# Designing a minibinder against endoribonuclease YbeY

The target was endoribonuclease YbeY from Cellvibrionales.

Target sequence: MSLDTLLFNLLSALMKNMKKQNNLALKSLYLHVQRESAHIQKPSDEELTHWAMTTISFLKTPNTKQELTIRIVNKAESARLNKVFSGKNYATNVLAFPFCAITPRPMAILGDLLICAPIIREEAKAEGKEITAHWAHILVHGLLHLLGFDHKTDSEAKDMESLEAKIMLKLEFPSPFELTSELV

Starting binder: SIDYESMSAEEADELARRLLLEGTAMLEESAGLDPDDPDDRARKAELMAMIMDNIPNAKIAMARKRLLQ

Backbone model:
């Protein structure tokens, strides 16, 4: 049995279980949140789900349920995984691991986001940003990467930033791009 | 702490497979427990936490395998 089949079977069975016990699995999104460390405040599962579903709603999404895993990690774990995946020996605010295999309906597996909560707090403080807004922006940014957006060229960067700003405004947060946005 | 950096593609495949099969077995155990029994509720919560740890680690191992090919 392939790894993709094993993963699909486990996630499908898990989602059936959560529908019996938890409303978070009822929408077009299954969200699995893991916490690895510490008393750093993070958004509620409801907030994370709302932000992820709003982001997906800006795209032409299939009628299939989407699966997303968010793992909230400390700096040590972020640095360790960034070294493994990217060869970089430092912690980062978010790592995105896309799942590129085609899955059978009714579920599409988007992949994983590893979000480093201490770095989000530090960035929000350093940049004078409200911490909940910064969390939302980092989730939106990472999820757009899982959905196939990139910023390798100046044109791609501007397109991705424009979409992020639109999503953030829909979520009723300020645009994260004060210097590059006509929306102030 | 899993040492993904030193893994071959075959080792990453084996790890991902083990984690997913363990997760499936833990979910099957959980399904057989009585939700009205307090001890069984505690065991179900423990199993869910372990499943939720296994899934991201399996996905990372799968991503590592793909990068090495």
């Amino acid at each position: 049995m392939s790894l993709d089949t094993l993963l699909f079977n486990l996630l499908s069975a898990l989602m059936k279980n959560m529908k019996k016990q938890n409303n978070l699995a009822l929408k077009s999104l299954y969200l699995h949140v893991q916490r690895e460390s510490a008393h750093i405040q993070k958004p509620s599962d409801e907030e994370l789900t709302h932000w992820a579903m709003t982001t997906i709603s800006f795209l032409k999404t299939p009628n299939t349920k989407q699966e997303l895993t968010i793992r909230i990690v400390n700096k040590a774990e972020s640095a360790r995984l960034n070294k493994v995946f990217s060869g970089k020996n430092y912690a980062t605010n978010v790592l995105a691991f896309p799942f590129c295999a085609i899955t059978p309906r009714p579920m599409a597996i988007l992949g994983d986001l590893l979000i480093c909560a201490p770095i989000i707090r530090e960035e929000a403080k350093a940049e004078g940003k409200e911490i909940t807004a910064h969390w939302a922006h980092i989730l939106v940014h990472g999820l757009l990467h899982l959905l196939g957006f990139d910023h390798k060229t100046d044109s791609e960067a501007k397109d991705m930033e424009s979409l992020e700003a639109k999503i953030m405004l829909k979520l009723e947060f300020p645009s994260p791009f004060e210097l590059t946005s006509e929306l102030v | 702490s899993i040492d993904y950096e030193s893994m071959s593609a075959e080792e990453a495949d084996e790890l991902a497979r083990r984690l997913l099969l363990e997760g499936t077995a833990m979910l099957e155990e959980s399904a057989g427990l009585d939700p009205d029994d307090p001890d069984d509720r505690a065991r179900k919560a423990e199993l869910m936490a372990m499943i939720m740890d296994n899934i991201p680690n399996a996905k990372i191992a799968m991503a590592r395998k793909r990068l090495l090919q």

All structures and effects below were computed, not measured, by comparing predicted interfaces.

## Helix 2 and the target's strands

Step 1 tested P56F, which on its own appeared to favor predicted binding strongly. In the binder's helix 2, Pro56 had rested against the target's Gln34 and Thr69; Phe56 reached Arg71, Asp112 and Leu114 instead. The larger ring probably covered these strands better, and removing proline may have steadied the helix. The binder's Asp53 also gained a salt bridge to Arg71. This design became the incumbent, the best so far and the basis for further substitutions.

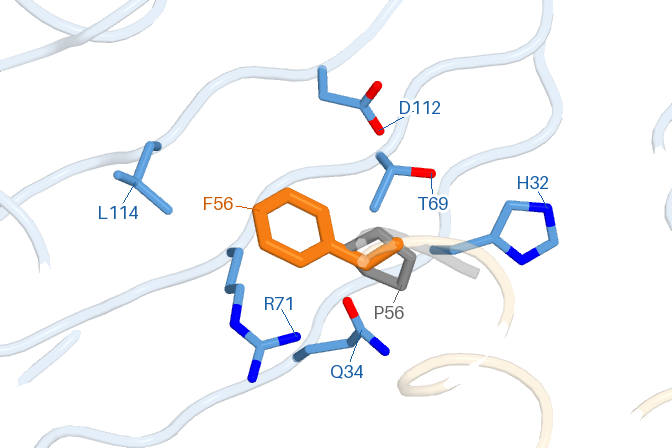
P56F near the target's Gln34, Thr69, Arg71, Asp112 and Leu114, with the old side chain gray, the new one orange and target residues blue. Throughout, dashed lines are the polar contacts of just the one model drawn; the text counts only contacts that most of the models share.

## The N-terminal loop and helix 1

Step 2 combined E5D and A16L, and the modelled binder held the target much less firmly. In the binder's N-terminal loop, Glu5 had formed a salt bridge with the target's Lys83, whereas Asp5 only grazed Val84. In helix 1, Leu16 met the target's Leu3 as alanine had, but the binder's Met62 lost that contact. This step alone could not apportion the blame.

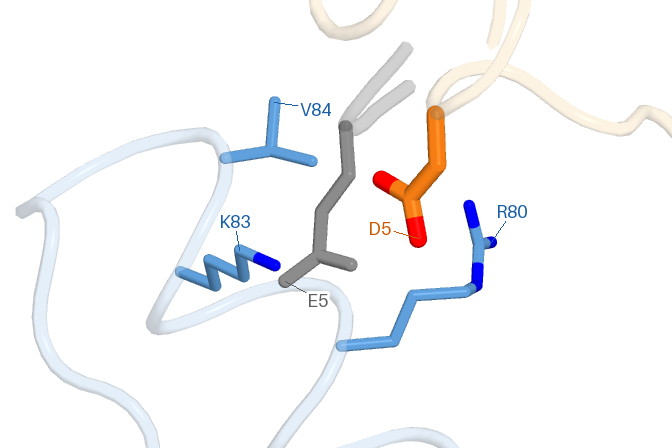
E5D near the target's Arg80, Lys83 and Val84.

Step 3 tried E5D alone, and computationally it bound comparably to the incumbent, which stayed. The shorter acid now kept the salt bridge to the target's Lys83. This implicated A16L in the previous loss, perhaps because leucine crowded the space around the target's Leu3.

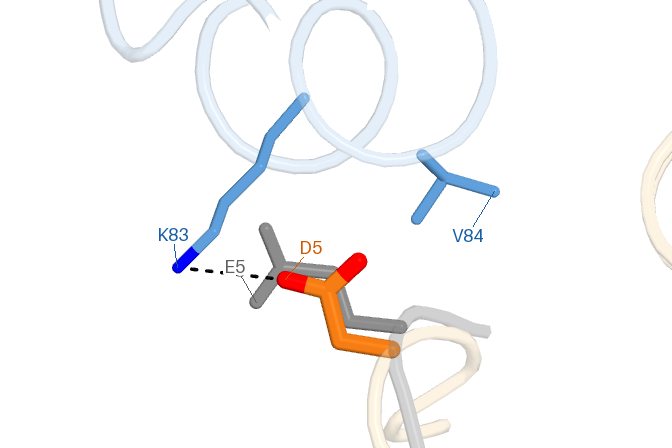
E5D beside the target's Lys83 and Val84.

In step 4, R17S with L20W rendered the binder less sticky in the model, and both were dropped. In helix 1, Ser17 lacked arginine's hydrogen bond to the backbone of the target's Met1. Trp20 extended leucine's contacts with the target's Leu6 and Leu7 to Leu3 and Leu10, while the binder's Lys59 and Met62 lost touch with Leu7. Either the missing bond or the added bulk could have been responsible.

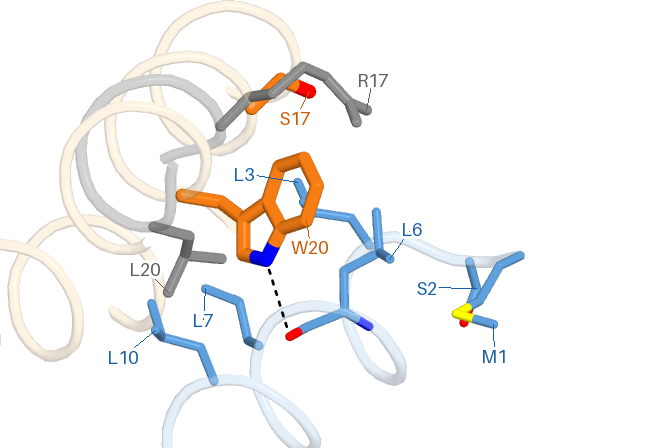
R17S and L20W near the target's Met1, Leu3, Leu6, Leu7 and Leu10.

Introduced together in step 5, E5D and R17K were predicted to be neutral and were not kept. Asp5 again paired with the target's Lys83. Lys17 only brushed the target's Leu3 and Leu6 and made no hydrogen bond to Met1, suggesting that this bond was dispensable.

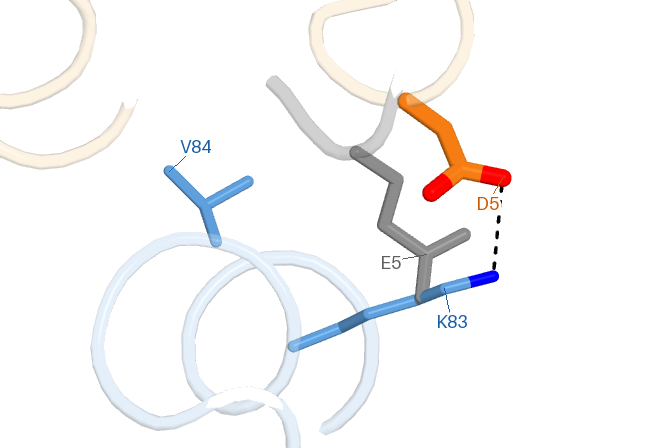
E5D next to the target's Lys83 and Val84.

The computed verdict on E5V, in step 6, was probably no real difference in affinity. Valine gave up the salt bridge and lay against the target's Lys83 and Val84, so nonpolar contact may have compensated. The incumbent stood.

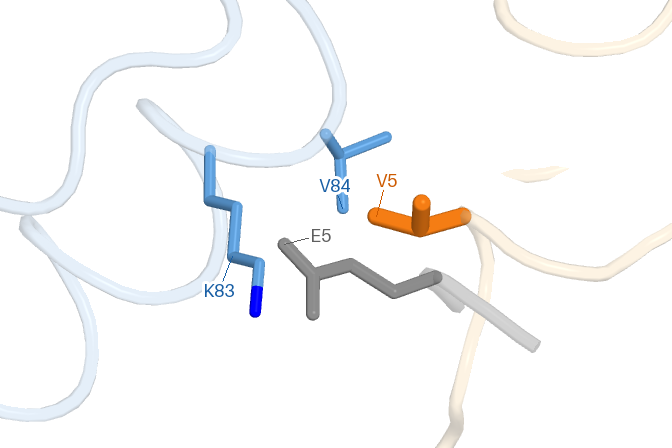
E5V with the target's Lys83 and Val84.

Taken on its own in step 7, E5M appeared binding-neutral in the prediction. Methionine, longer and more flexible than valine, likewise traded the salt bridge for contact with the target's Lys83 and Val84. Glu5 was retained.

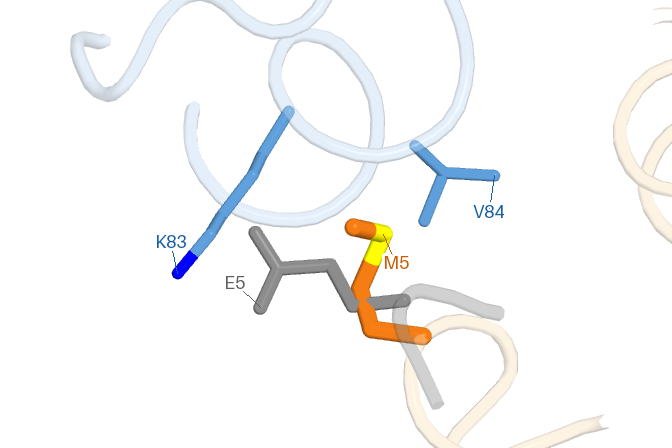
E5M alongside the target's Lys83 and Val84.

With L20F, in step 8, the modelled binder held the target about as firmly, and Leu20 stayed. Phenylalanine kept the contacts with the target's Leu6 and Leu7 and added Leu3, but the binder's Ile51 lost Leu10 and its Met62 lost Leu7. The ring seemed to redistribute hydrophobic packing without improving it.

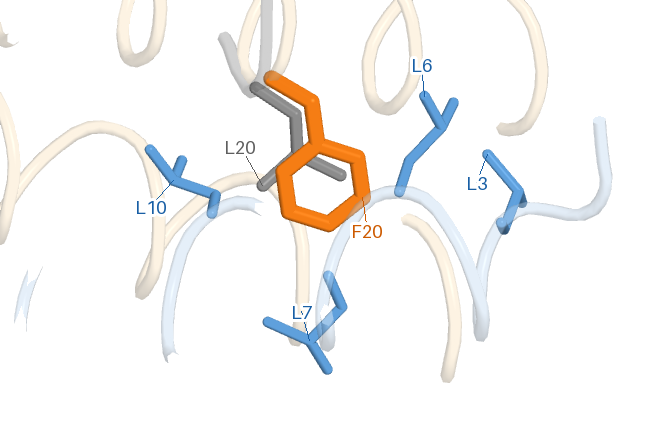
L20F among the target's Leu3, Leu6, Leu7 and Leu10.

Step 9 paired E5Q with T24A, and this binder was computed to bind comparably to the unchanged incumbent. Gln5 replaced the salt bridge with a hydrogen bond to the backbone of the target's Lys83 and touched Val84. In helix 1, Ala24 only skimmed the target's Leu10, like threonine before it. Position 5 apparently needed no charge.

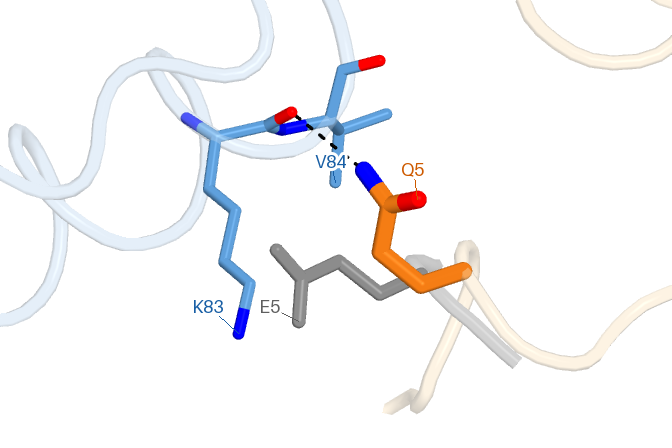
E5Q near the target's Lys83 and Val84.

In step 10, Y4Q and R66Y made the binder less sticky in the prediction and were discarded. The loop's Tyr4 had lain against the target's Arg80, Leu81 and Val84; Gln4 found no stable partner, and neighboring Glu5 lost its salt bridge. In helix 2, Tyr66 lost arginine's faint contact with the target's Phe99. The aromatic ring at position 4 may have anchored the loop, although neither substitution was tested alone.

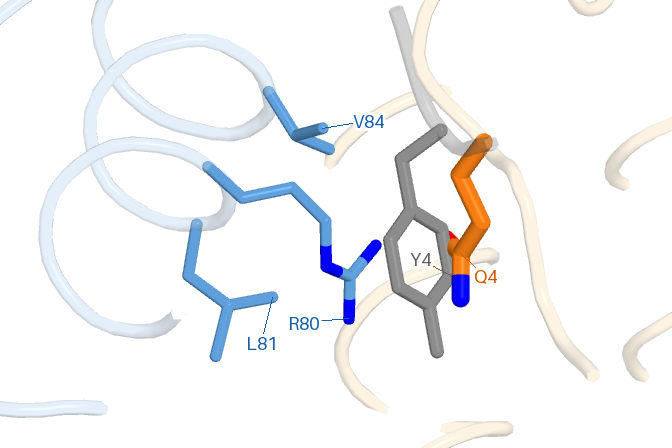
Y4Q near the target's Arg80, Leu81 and Val84.

## The interface along both helices

Introduced in step 11, L21H and K59N were a neutral change for predicted binding and were not adopted. In helix 2, Lys59 had formed salt bridges with the target's Glu67 and Asp112, hydrogen-bonded to Thr69 and touched Leu7. Asn59 made only a hydrogen bond to Asp112, while His21 in helix 1 sat closer to the target's Leu6 than leucine had. The contacts did not explain why losing so much cost so little.

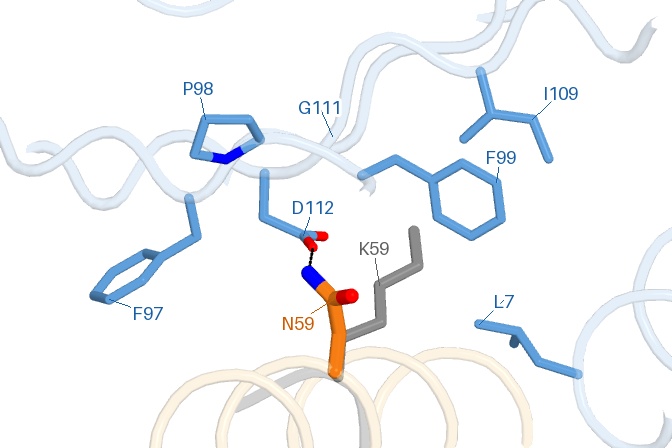
K59N near the target's Leu7, Phe97, Phe99 and Asp112.

The computed verdict on M52W, in step 12, was a probable gain in affinity. In helix 2, Met52 had touched the target's His32 and Gln34. Trp52 kept His32, made a backbone hydrogen bond to Gln34 and reached Leu11 and Leu14. Its broad indole ring plausibly filled the space between the target's strand and its N-terminal helix. This design became the incumbent.

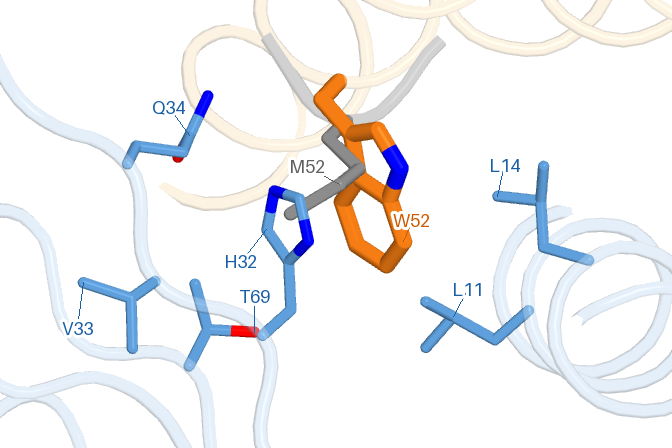
M52W among the target's Leu11, Leu14, His32 and Gln34.

Taken together in step 13, D53K and L67R appeared to disfavor predicted binding strongly, and the incumbent remained. Both lay in helix 2. Lys53 lost aspartate's salt bridge to the target's Arg71 and only grazed Gln34. Arg67 kept leucine's contact with the target's Phe85 and hydrogen-bonded to its backbone, but the binder's Arg64 lost its bond to the backbone of Val84. Either new positive charge might have suited its surroundings poorly.

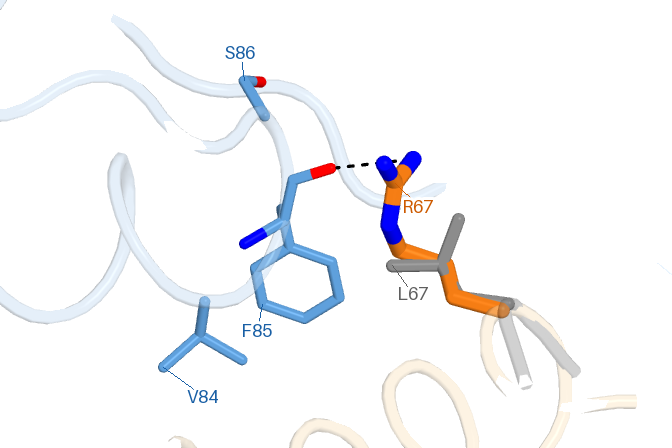
L67R beside the target's Val84, Phe85 and Ser86.

With T24A and D53K, in step 14, the modelled binder held the target more firmly and became the incumbent. Ala24 still only skimmed the target's Leu10, but Lys53 exchanged aspartate's partner, Arg71, for a salt bridge with the target's Glu36. The binder's Asn57 hydrogen-bonded to Arg71, and Phe56 added Gln34 and Thr69. The new charge pairing offered a plausible explanation, though neither substitution was isolated. Since Lys53 was tolerated here, L67R became the likelier culprit in step 13.

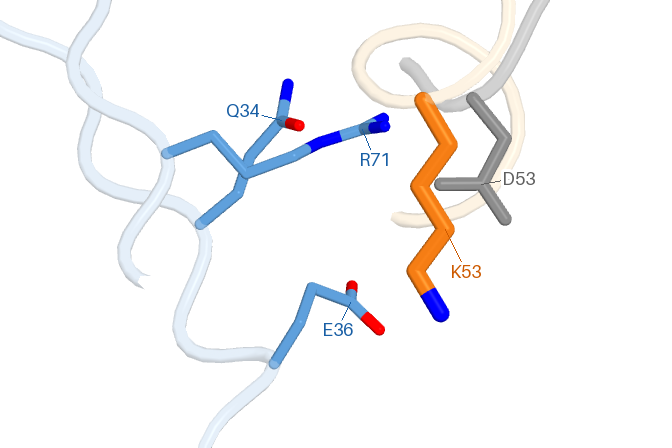
D53K near the target's Gln34, Glu36 and Arg71.

Computationally, the binder carrying I60V, in step 15, bound far less favorably than the incumbent, which was kept. In helix 2, Ile60 had touched the target's Phe85 and Phe97; valine, one carbon smaller, reached only Phe85. The binder's Lys53 also lost Glu36, and Phe56 lost Gln34 and Thr69. The Phe97 contact had disappeared harmlessly in step 5, so this wider loosening may have mattered more.

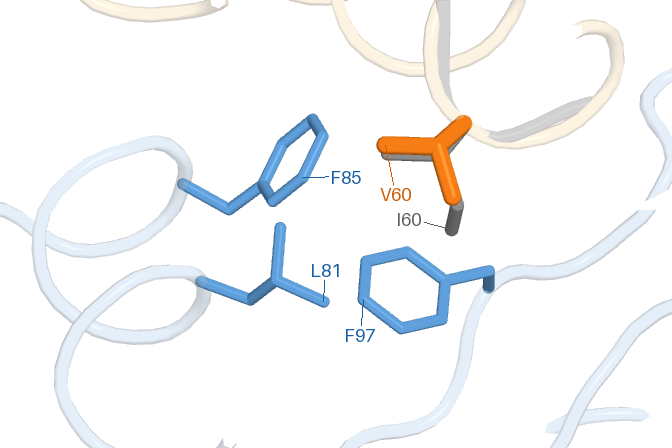
I60V near the target's Leu81, Phe85 and Phe97.

In step 16, L20D rendered the binder far less sticky in the model and was dropped. Asp20 still touched the target's Leu6 and Leu7, but probably paid heavily for burying a charge where leucine and phenylalanine had been comfortable. The binder's Ile51 lost the target's Leu10, and the Lys53 salt bridge disappeared.

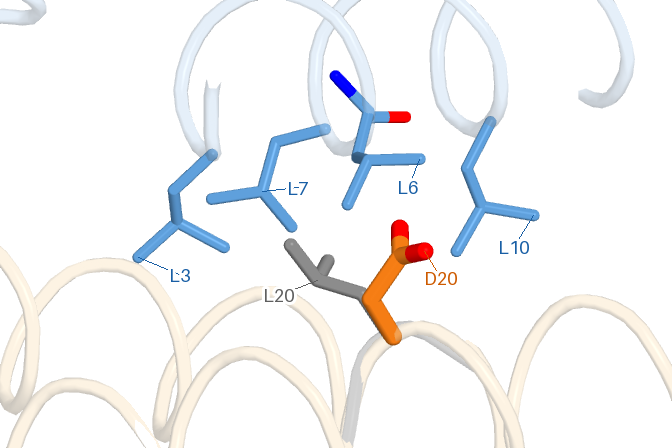
L20D among the target's Leu3, Leu6, Leu7 and Leu10.

## The interface as a whole

The best design came from step 14 and carried T24A, M52W, D53K and P56F. It was predicted to bind far better than the starting binder, with a confidently modelled interface.

Final binder: SIDYESMSAEEADELARRLLLEGAAMLEESAGLDPDDPDDRARKAELMAMIWKNIFNAKIAMARKRLLQ

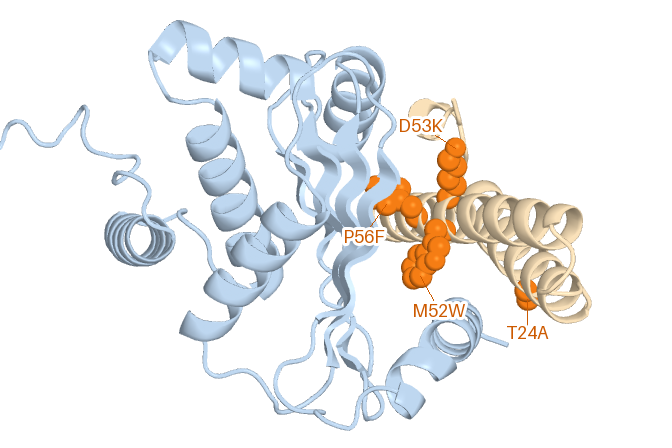
The final complex, with the target pale blue, the binder pale orange and side chains that differ from the start as orange spheres.

The predictions favored large aromatic side chains in the binder's helix 2: phenylalanine at 56 over the target's strands, and tryptophan at 52 between His32 and the N-terminal leucines. They preferred isoleucine to valine at binder position 60, against the target's Phe85 and Phe97, and leucine or phenylalanine at 20, against Leu6 and Leu7. Lysine at binder position 53, facing the target's Glu36, was favored in combination with Ala24. Binder position 5 accepted acidic, polar and nonpolar residues alike.

The clearest things to avoid were an acid at binder position 20, a smaller side chain at 60 and proline at 56. Less directly, the predictions argued for keeping the binder's Ala16 small, retaining Tyr4 and Leu67, and avoiding Trp20 together with Ser17.